# Substitutions in an antibody Fv modelled against Cas2

The binder, an antibody Fv, covers a surface of the CRISPR-associated endoribonuclease Cas2 from Tepidiforma that comprises a helix, the turn after it and neighbouring strands and loops. All structures and outcomes here are model predictions, and none has been checked by experiment.

Target: MDERWYAIAYDIPDNRRREALATWLEGWGERVQRSVFEFQLRPSEFARMLAGIRARIDPAVDQVRVYHLGARGYRSIEVPAGPPARPRPRWFIV

Starting design: VH: EVKLEESGAELVRPGASVTLSCAASGYTFTSFYMHWVKQPPVGGLEWIGTLFPGDDYTAYNQNFKGRATLTADKSSSTAYMELRSLTSEDSAVYYCTRLPRNTRSYSSSGSKSYWGQGTSVTVSS VL: DIQMTQSPSSLSASLGGKVTITCQSSQDVFGRVGWYQHKPGKGPRLLIHYADRLQPDIPSRFSGSGSGRDYSFSISNLEPEDTATYYCLQRFGYPRTFGAGTKLELK

The two are predicted to dock like this:
Amino acid sequence: MDERWYAIAYDIPDNRRREALATWLEGWGERVQRSVFEFQLRPSEFARMLAGIRARIDPAVDQVRVYHLGARGYRSIEVPAGPPARPRPRWFIV
Amino acid sequence: EVKLEESGAELVRPGASVTLSCAASGYTFTSFYMHWVKQPPVGGLEWIGTLFPGDDYTAYNQNFKGRATLTADKSSSTAYMELRSLTSEDSAVYYCTRLPRNTRSYSSSGSKSYWGQGTSVTVSS
Amino acid sequence: DIQMTQSPSSLSASLGGKVTITCQSSQDVFGRVGWYQHKPGKGPRLLIHYADRLQPDIPSRFSGSGSGRDYSFSISNLEPEDTATYYCLQRFGYPRTFGAGTKLELK
């Protein structure tokens, strides 16, 4: 599988647009903070998700940032509190 | 060690309301969606709605919109569902559940599904 | 709403046999399908996550597959404890929707 890692953060003042965007993103990935989602998607899935973002926002007032993390970037996410970004290894190798 | 402990059985009259509770432990309550599911005595499982306790976001099945209200108390890590205007069709077992994250390849607790034991609601005249 | 058409509604099967249950979604759900086992008096139990990911502690005789709109779930080497009702659940769109269920009985 050719899956890649993404994070999306947004700031959308309008409640209806914000809820619609959150609902769309929840189909593709996982909400890790109030306005931050993380994803593991094939490039074709990412393209569809991004198209849906564009359909749900008002570019004049809304802010959405898409971060392409890569596998290395994703593995390097530090989570001092909250849900972990990556699975725990089945065993630890020293 | 994730546990979802639901409130006890309810016997209520038609037209009344009931509030069911789901006490969560063993994980960060505010970081996962809590879902509610109905199991009627005849028929299959029906998703009622969800709440994200971190910011009180909710979404509801249209069949329950206006009659169900999902809330949470973060200090006690407890989710609540109020059902109003009950009819005999609301007689069912109700589950709270933490569904897995919408990601693929994880063996972490975030990839697992946890369910309460179910709360039986009986609506009778 | 995304409908999940699950078939068959019931099955009778022999010990040691194999059964297959299907769900077809009304639109692409991009693999966001879980398969649950439900026995009377207990909460549902997740068997397969994300169409084909076997959960920890679930025997390998359970399997899932599919993409797009078409998803399948199979149990091989059937055992008496497999008597239950099985459901698919799509987690791509809201509302989340279950299939109607498949009641499996062993002879």

Numbering is sequential along each chain. Binder residues are marked HC (heavy chain) or LC (light chain), and unmarked residues belong to the target. The helix presents E19, T23, E26, G27 and W28, and the strand beyond it presents E30 and R31. Each mutant is compared with the working design, the best one up to that point.

## CDR-L3 at the helix end

According to the prediction, the LC F92N mutant binds the target far worse than the starting design. The phenylalanine lies against G27 and W28, whereas the mutant cannot be placed reliably on the target. A small polar amide is probably a poor cover for the exposed glycine backbone and tryptophan ring.

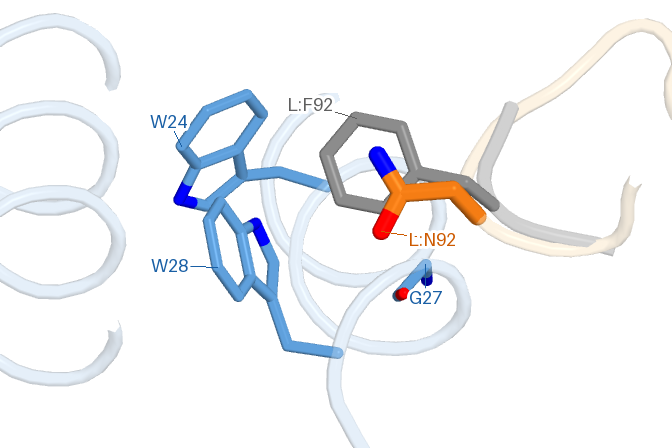
LC F92N near target W24, G27 and W28, with the old side chain gray, the new one orange and target residues blue. Throughout, dashed lines are the polar contacts of just the one model drawn; the description keeps to bonds found in a majority of the models.

## CDR-H3 and its neighbouring loops

For HC Y106F, predicted binding holds. Neither ring at this CDR-H3 position keeps a stable contact with the target, so the hydroxyl appears dispensable. The starting design is retained.

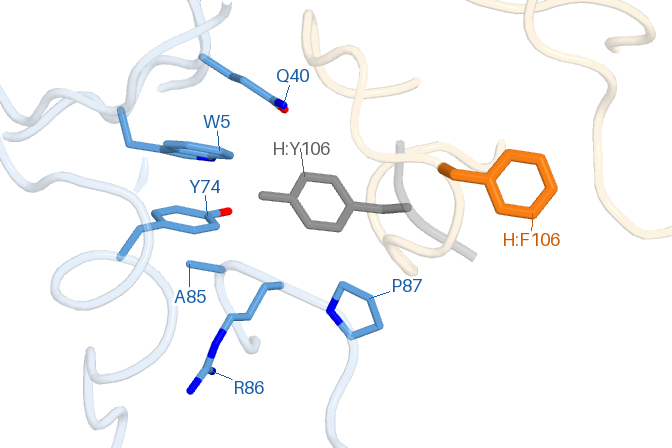
HC Y106F with target W5, Q40, R86 and P87 among the surrounding residues.

The mutant combining HC D55I, HC T103I and HC S107Y is predicted to bind better and becomes the working design. In CDR-H2, HC I55 gives up the aspartate's salt bridge to R31 and rests against R31 and R34. In CDR-H3, HC I103 meets G29 and HC Y107 meets R75, where the smaller originals only graze the target. HC R104 loses its salt bridge to E3. Added nonpolar contact may outweigh the lost charge pairs, but no single substitution can be credited.

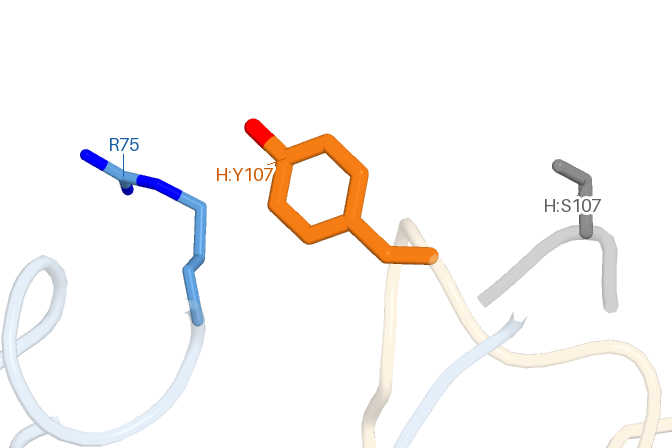
HC S107Y beside target R75, with the old binder laid onto the new pose.

Together, HC N102D, LC R32Q and LC R96K make predicted binding far worse, and no dependable pose emerges. In the working design, HC N102 hydrogen-bonds with E26 and E30, and LC R32 bonds to the W28 backbone and pairs with E45. LC R96 only brushes E26. Adding a negative charge and removing a positive one near these glutamates is plausibly unfavourable, although the three effects are not separated.

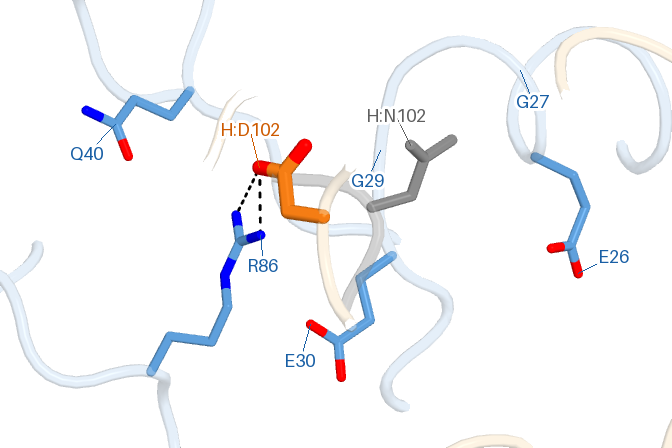
HC N102D near target E26, G27, G29 and E30.

## The acidic face of the helix

For LC Y94F, predicted binding improves, and the substitution is kept. The CDR-L3 tyrosine sits against E26, while the phenylalanine sits against T23. HC Y57 now contacts E26 and hydrogen-bonds to it. Removing the hydroxyl may let the ring settle on the threonine and leave the glutamate accessible to the heavy chain.

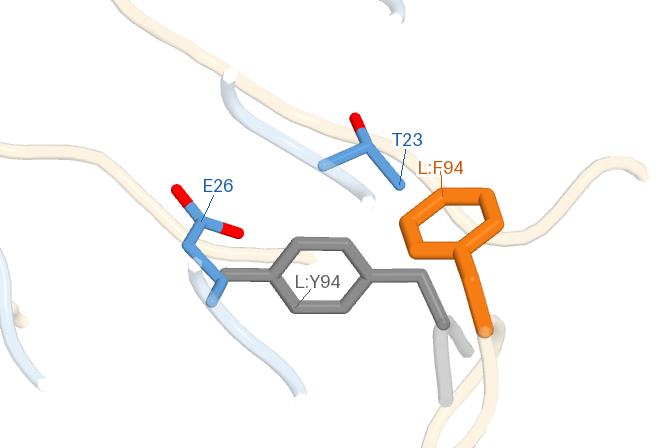
LC Y94F beside target T23 and E26.

The HC Y57R mutant is expected to bind better still and becomes the working design. In place of the tyrosine's contacts with E26, this CDR-H2 arginine forms salt bridges to E19 and E26 and a hydrogen bond to T23. A long cationic side chain suits this row of polar and acidic residues, apparently enough to offset the nearby positive charge of R31.

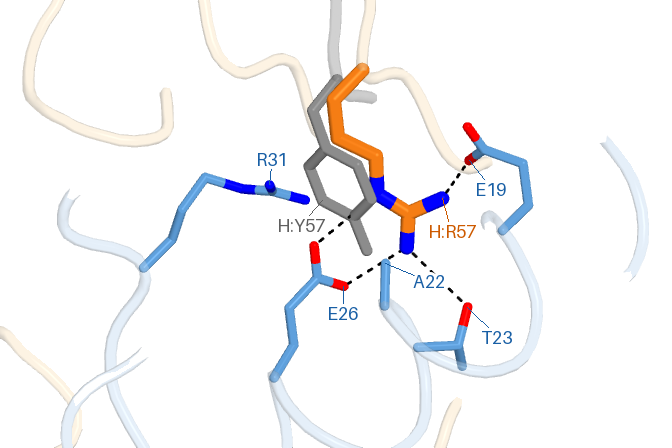
HC Y57R with target E19, A22, T23, E26 and R31.

## The CDR-H3 edge and CDR-H1

According to the prediction, HC S108E binds about as well as the working design and is not adopted. The serine has no persistent target contact, and the glutamate merely grazes P87, so the new charge finds no partner.

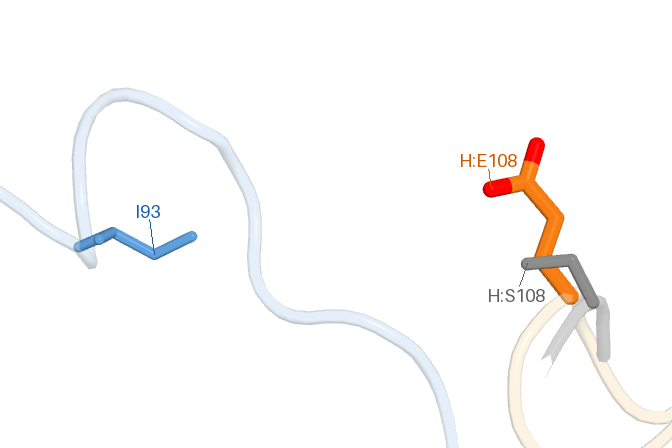
HC S108E shown with target I93.

For HC Y33F, predicted binding worsens greatly. The CDR-H1 tyrosine lies against E26 and R31 and hydrogen-bonds to both, whereas phenylalanine retains only a marginal contact with R31. The pose shifts, and HC R57 loses its salt bridge to E19. The hydroxyl thus appears to anchor the binder between helix and strand. The same chemical change that helps at LC 94 is costly here.

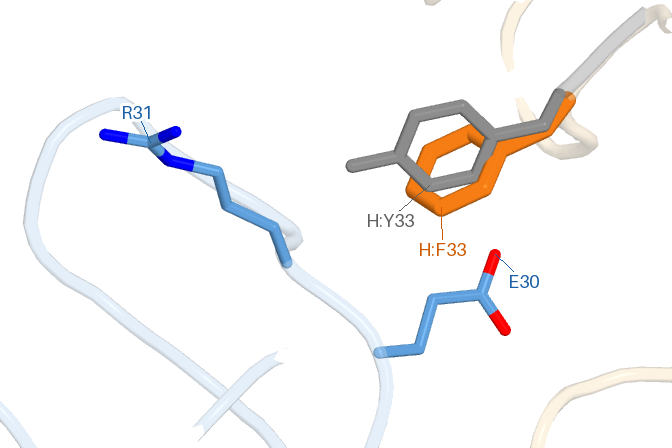
HC Y33F near target E30 and R31, with the old binder laid onto the new pose.

## The rim and positions away from the target

The mutant carrying HC G54T, HC Y106F and LC R91Q is predicted to bind worse. Before and after, HC 54 grazes R34, HC 106 grazes P87, and LC 91 grazes E26 and G27. LC R96 even gains a hydrogen bond to the E26 backbone, so the contacts do not explain the decline. Because HC Y106F alone is neutral in the starting design, suspicion falls on the lost glycine flexibility or the lost positive charge.

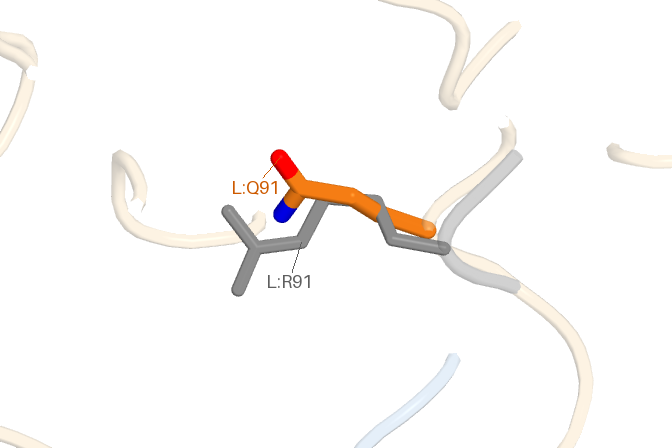
LC R91Q, with no target residue close enough to be drawn.

According to the prediction, HC S111N binds much like the working design. Neither residue at this CDR-H3 position engages the target steadily. A new hydrogen bond from the HC R104 backbone to Q40 brings no evident advantage, and the substitution is left out.

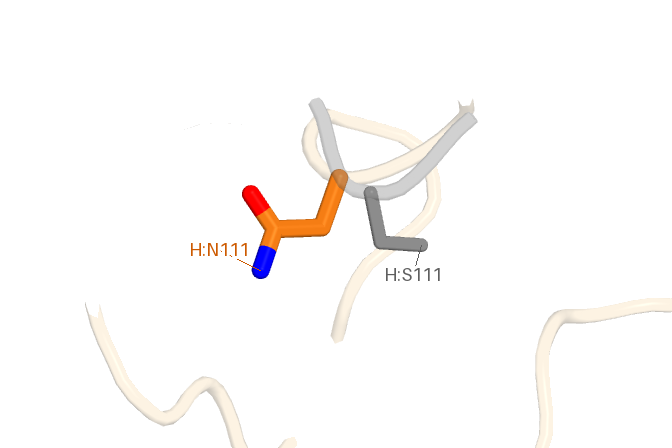
HC S111N, with no target residue near enough to appear.

For HC M34I, predicted binding is essentially unchanged, and the methionine stays. Both side chains lack stable target contacts, consistent with a position that usually points into the antibody core. LC R96 again picks up a bond to the E26 backbone, without apparent benefit.

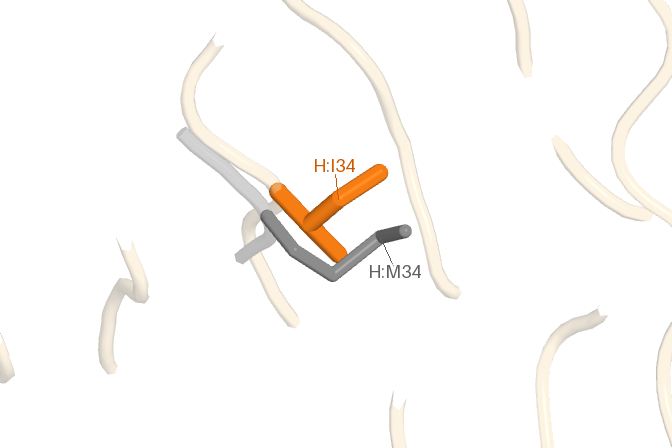
HC M34I, with no target residue within drawing range.

The combination of HC M34I, HC S108E and HC S113G is also expected to bind about as well as the working design. None of these positions holds a target contact before or after substitution, and the mutant is not carried forward.

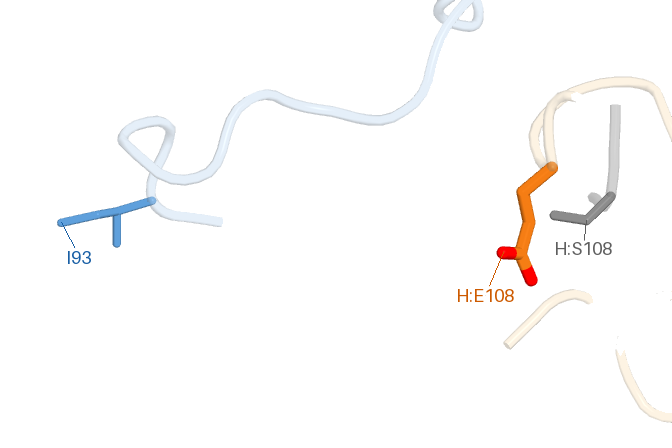
HC S108E in the combined mutant, shown with target I93.

## The turn after the helix and CDR-H2

According to the prediction, the mutant with HC F52Y, HC N102G and LC R32P binds far worse. HC 52 stays against R31. HC G102 keeps the main-chain bond to E30 but loses the asparagine's bonds to the E26 and G27 backbone and its contact with G29. LC P32 cannot supply the arginine's bonds to the G27 and W28 backbone. The pose shifts, bringing HC T28 onto P83 and LC F94 onto E26. Losing hydrogen-bond donors at the helix end is a likely cause, though HC 102 and LC 32 are never varied separately.

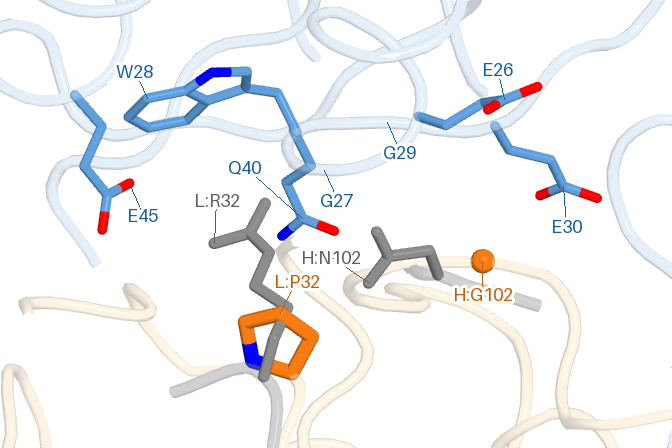
HC N102G and LC R32P around target E26, G27, W28, G29 and E30.

For HC T58A, predicted binding falls sharply. The threonine scarcely reaches E19, and the alanine makes no lasting contact. HC N102 loses contact with G29, while HC S109 gains contact with P87. These small changes do not account for so large an effect, which may instead reflect altered support for CDR-H2.

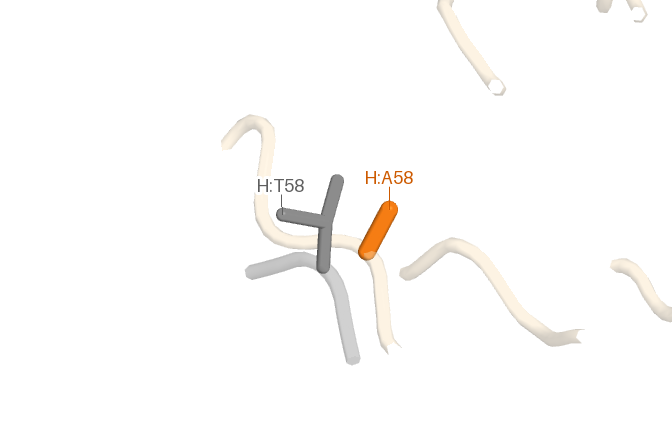
HC T58A, with no target residue close enough to be shown.

The mutant combining HC R57T, HC Y107Q and LC F92L is predicted to bind worse. HC T57 loses the arginine's interactions with E19, T23 and E26, and HC Q107 lacks the contact that the tyrosine by now makes with P87. LC L92 still covers G27 and W28. Elsewhere, hydrogen bonds from HC Y33 to E26 and from LC R32 to W28 disappear, while HC Y106 reaches R86 and LC R96 pairs with E26. The decline fits the earlier benefit of HC R57, but the other substitutions may contribute.

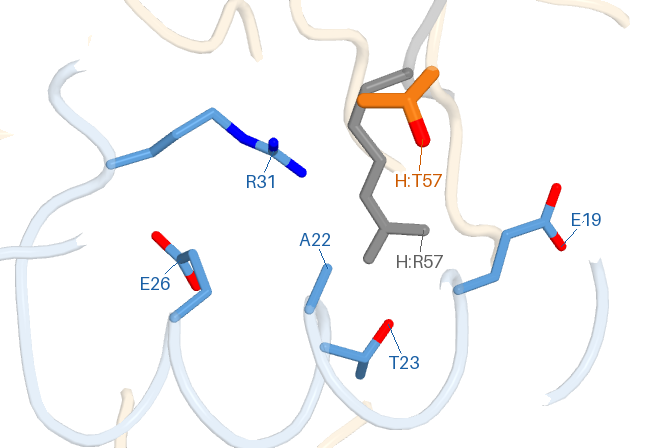
HC R57T facing target E19, A22, T23, E26 and R31.

## The complete interface

The best design carries HC D55I, HC Y57R, HC T103I, HC S107Y and LC Y94F. It is predicted to bind far better than the starting design, with a confidently modelled interface.

Final design: VH: EVKLEESGAELVRPGASVTLSCAASGYTFTSFYMHWVKQPPVGGLEWIGTLFPGIDRTAYNQNFKGRATLTADKSSSTAYMELRSLTSEDSAVYYCTRLPRNIRSYYSSGSKSYWGQGTSVTVSS VL: DIQMTQSPSSLSASLGGKVTITCQSSQDVFGRVGWYQHKPGKGPRLLIHYADRLQPDIPSRFSGSGSGRDYSFSISNLEPEDTATYYCLQRFGFPRTFGAGTKLELK

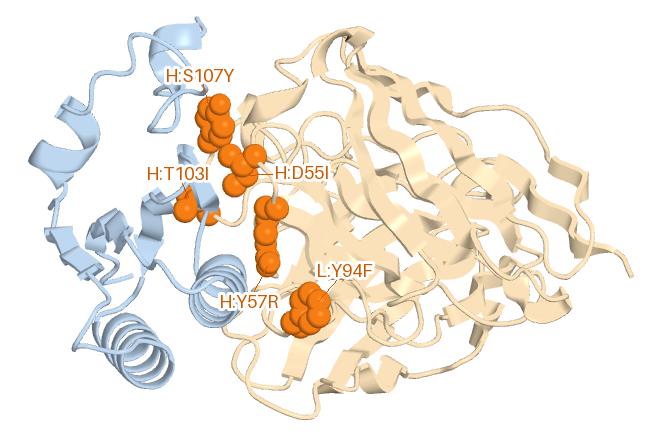
The final complex, with the target pale blue, the binder pale orange and side chains that differ from the start as orange spheres.

The predictions favour a tyrosine at HC 33 that bonds to both E26 and R31, and an arginine at HC 57 spanning E19 and E26. At the helix end, they favour a large nonpolar residue at LC 92 over G27 and W28, with phenylalanine at LC 94 against T23. On evidence from combined mutants, they also favour keeping the hydrogen-bond donors HC N102 and LC R32, and placing bulkier side chains at HC 55, HC 103 and HC 107 as a set. In the final model, these three cover R31 and R34, W5 and E30, and P87, respectively.

The changes to avoid are removing the HC Y33 hydroxyl, putting a small polar residue at LC 92, replacing the helix-end donors together and trimming HC T58 to alanine. The substitutions tried at HC 34, HC 106, HC 108, HC 111 and HC 113 offer no predicted gain.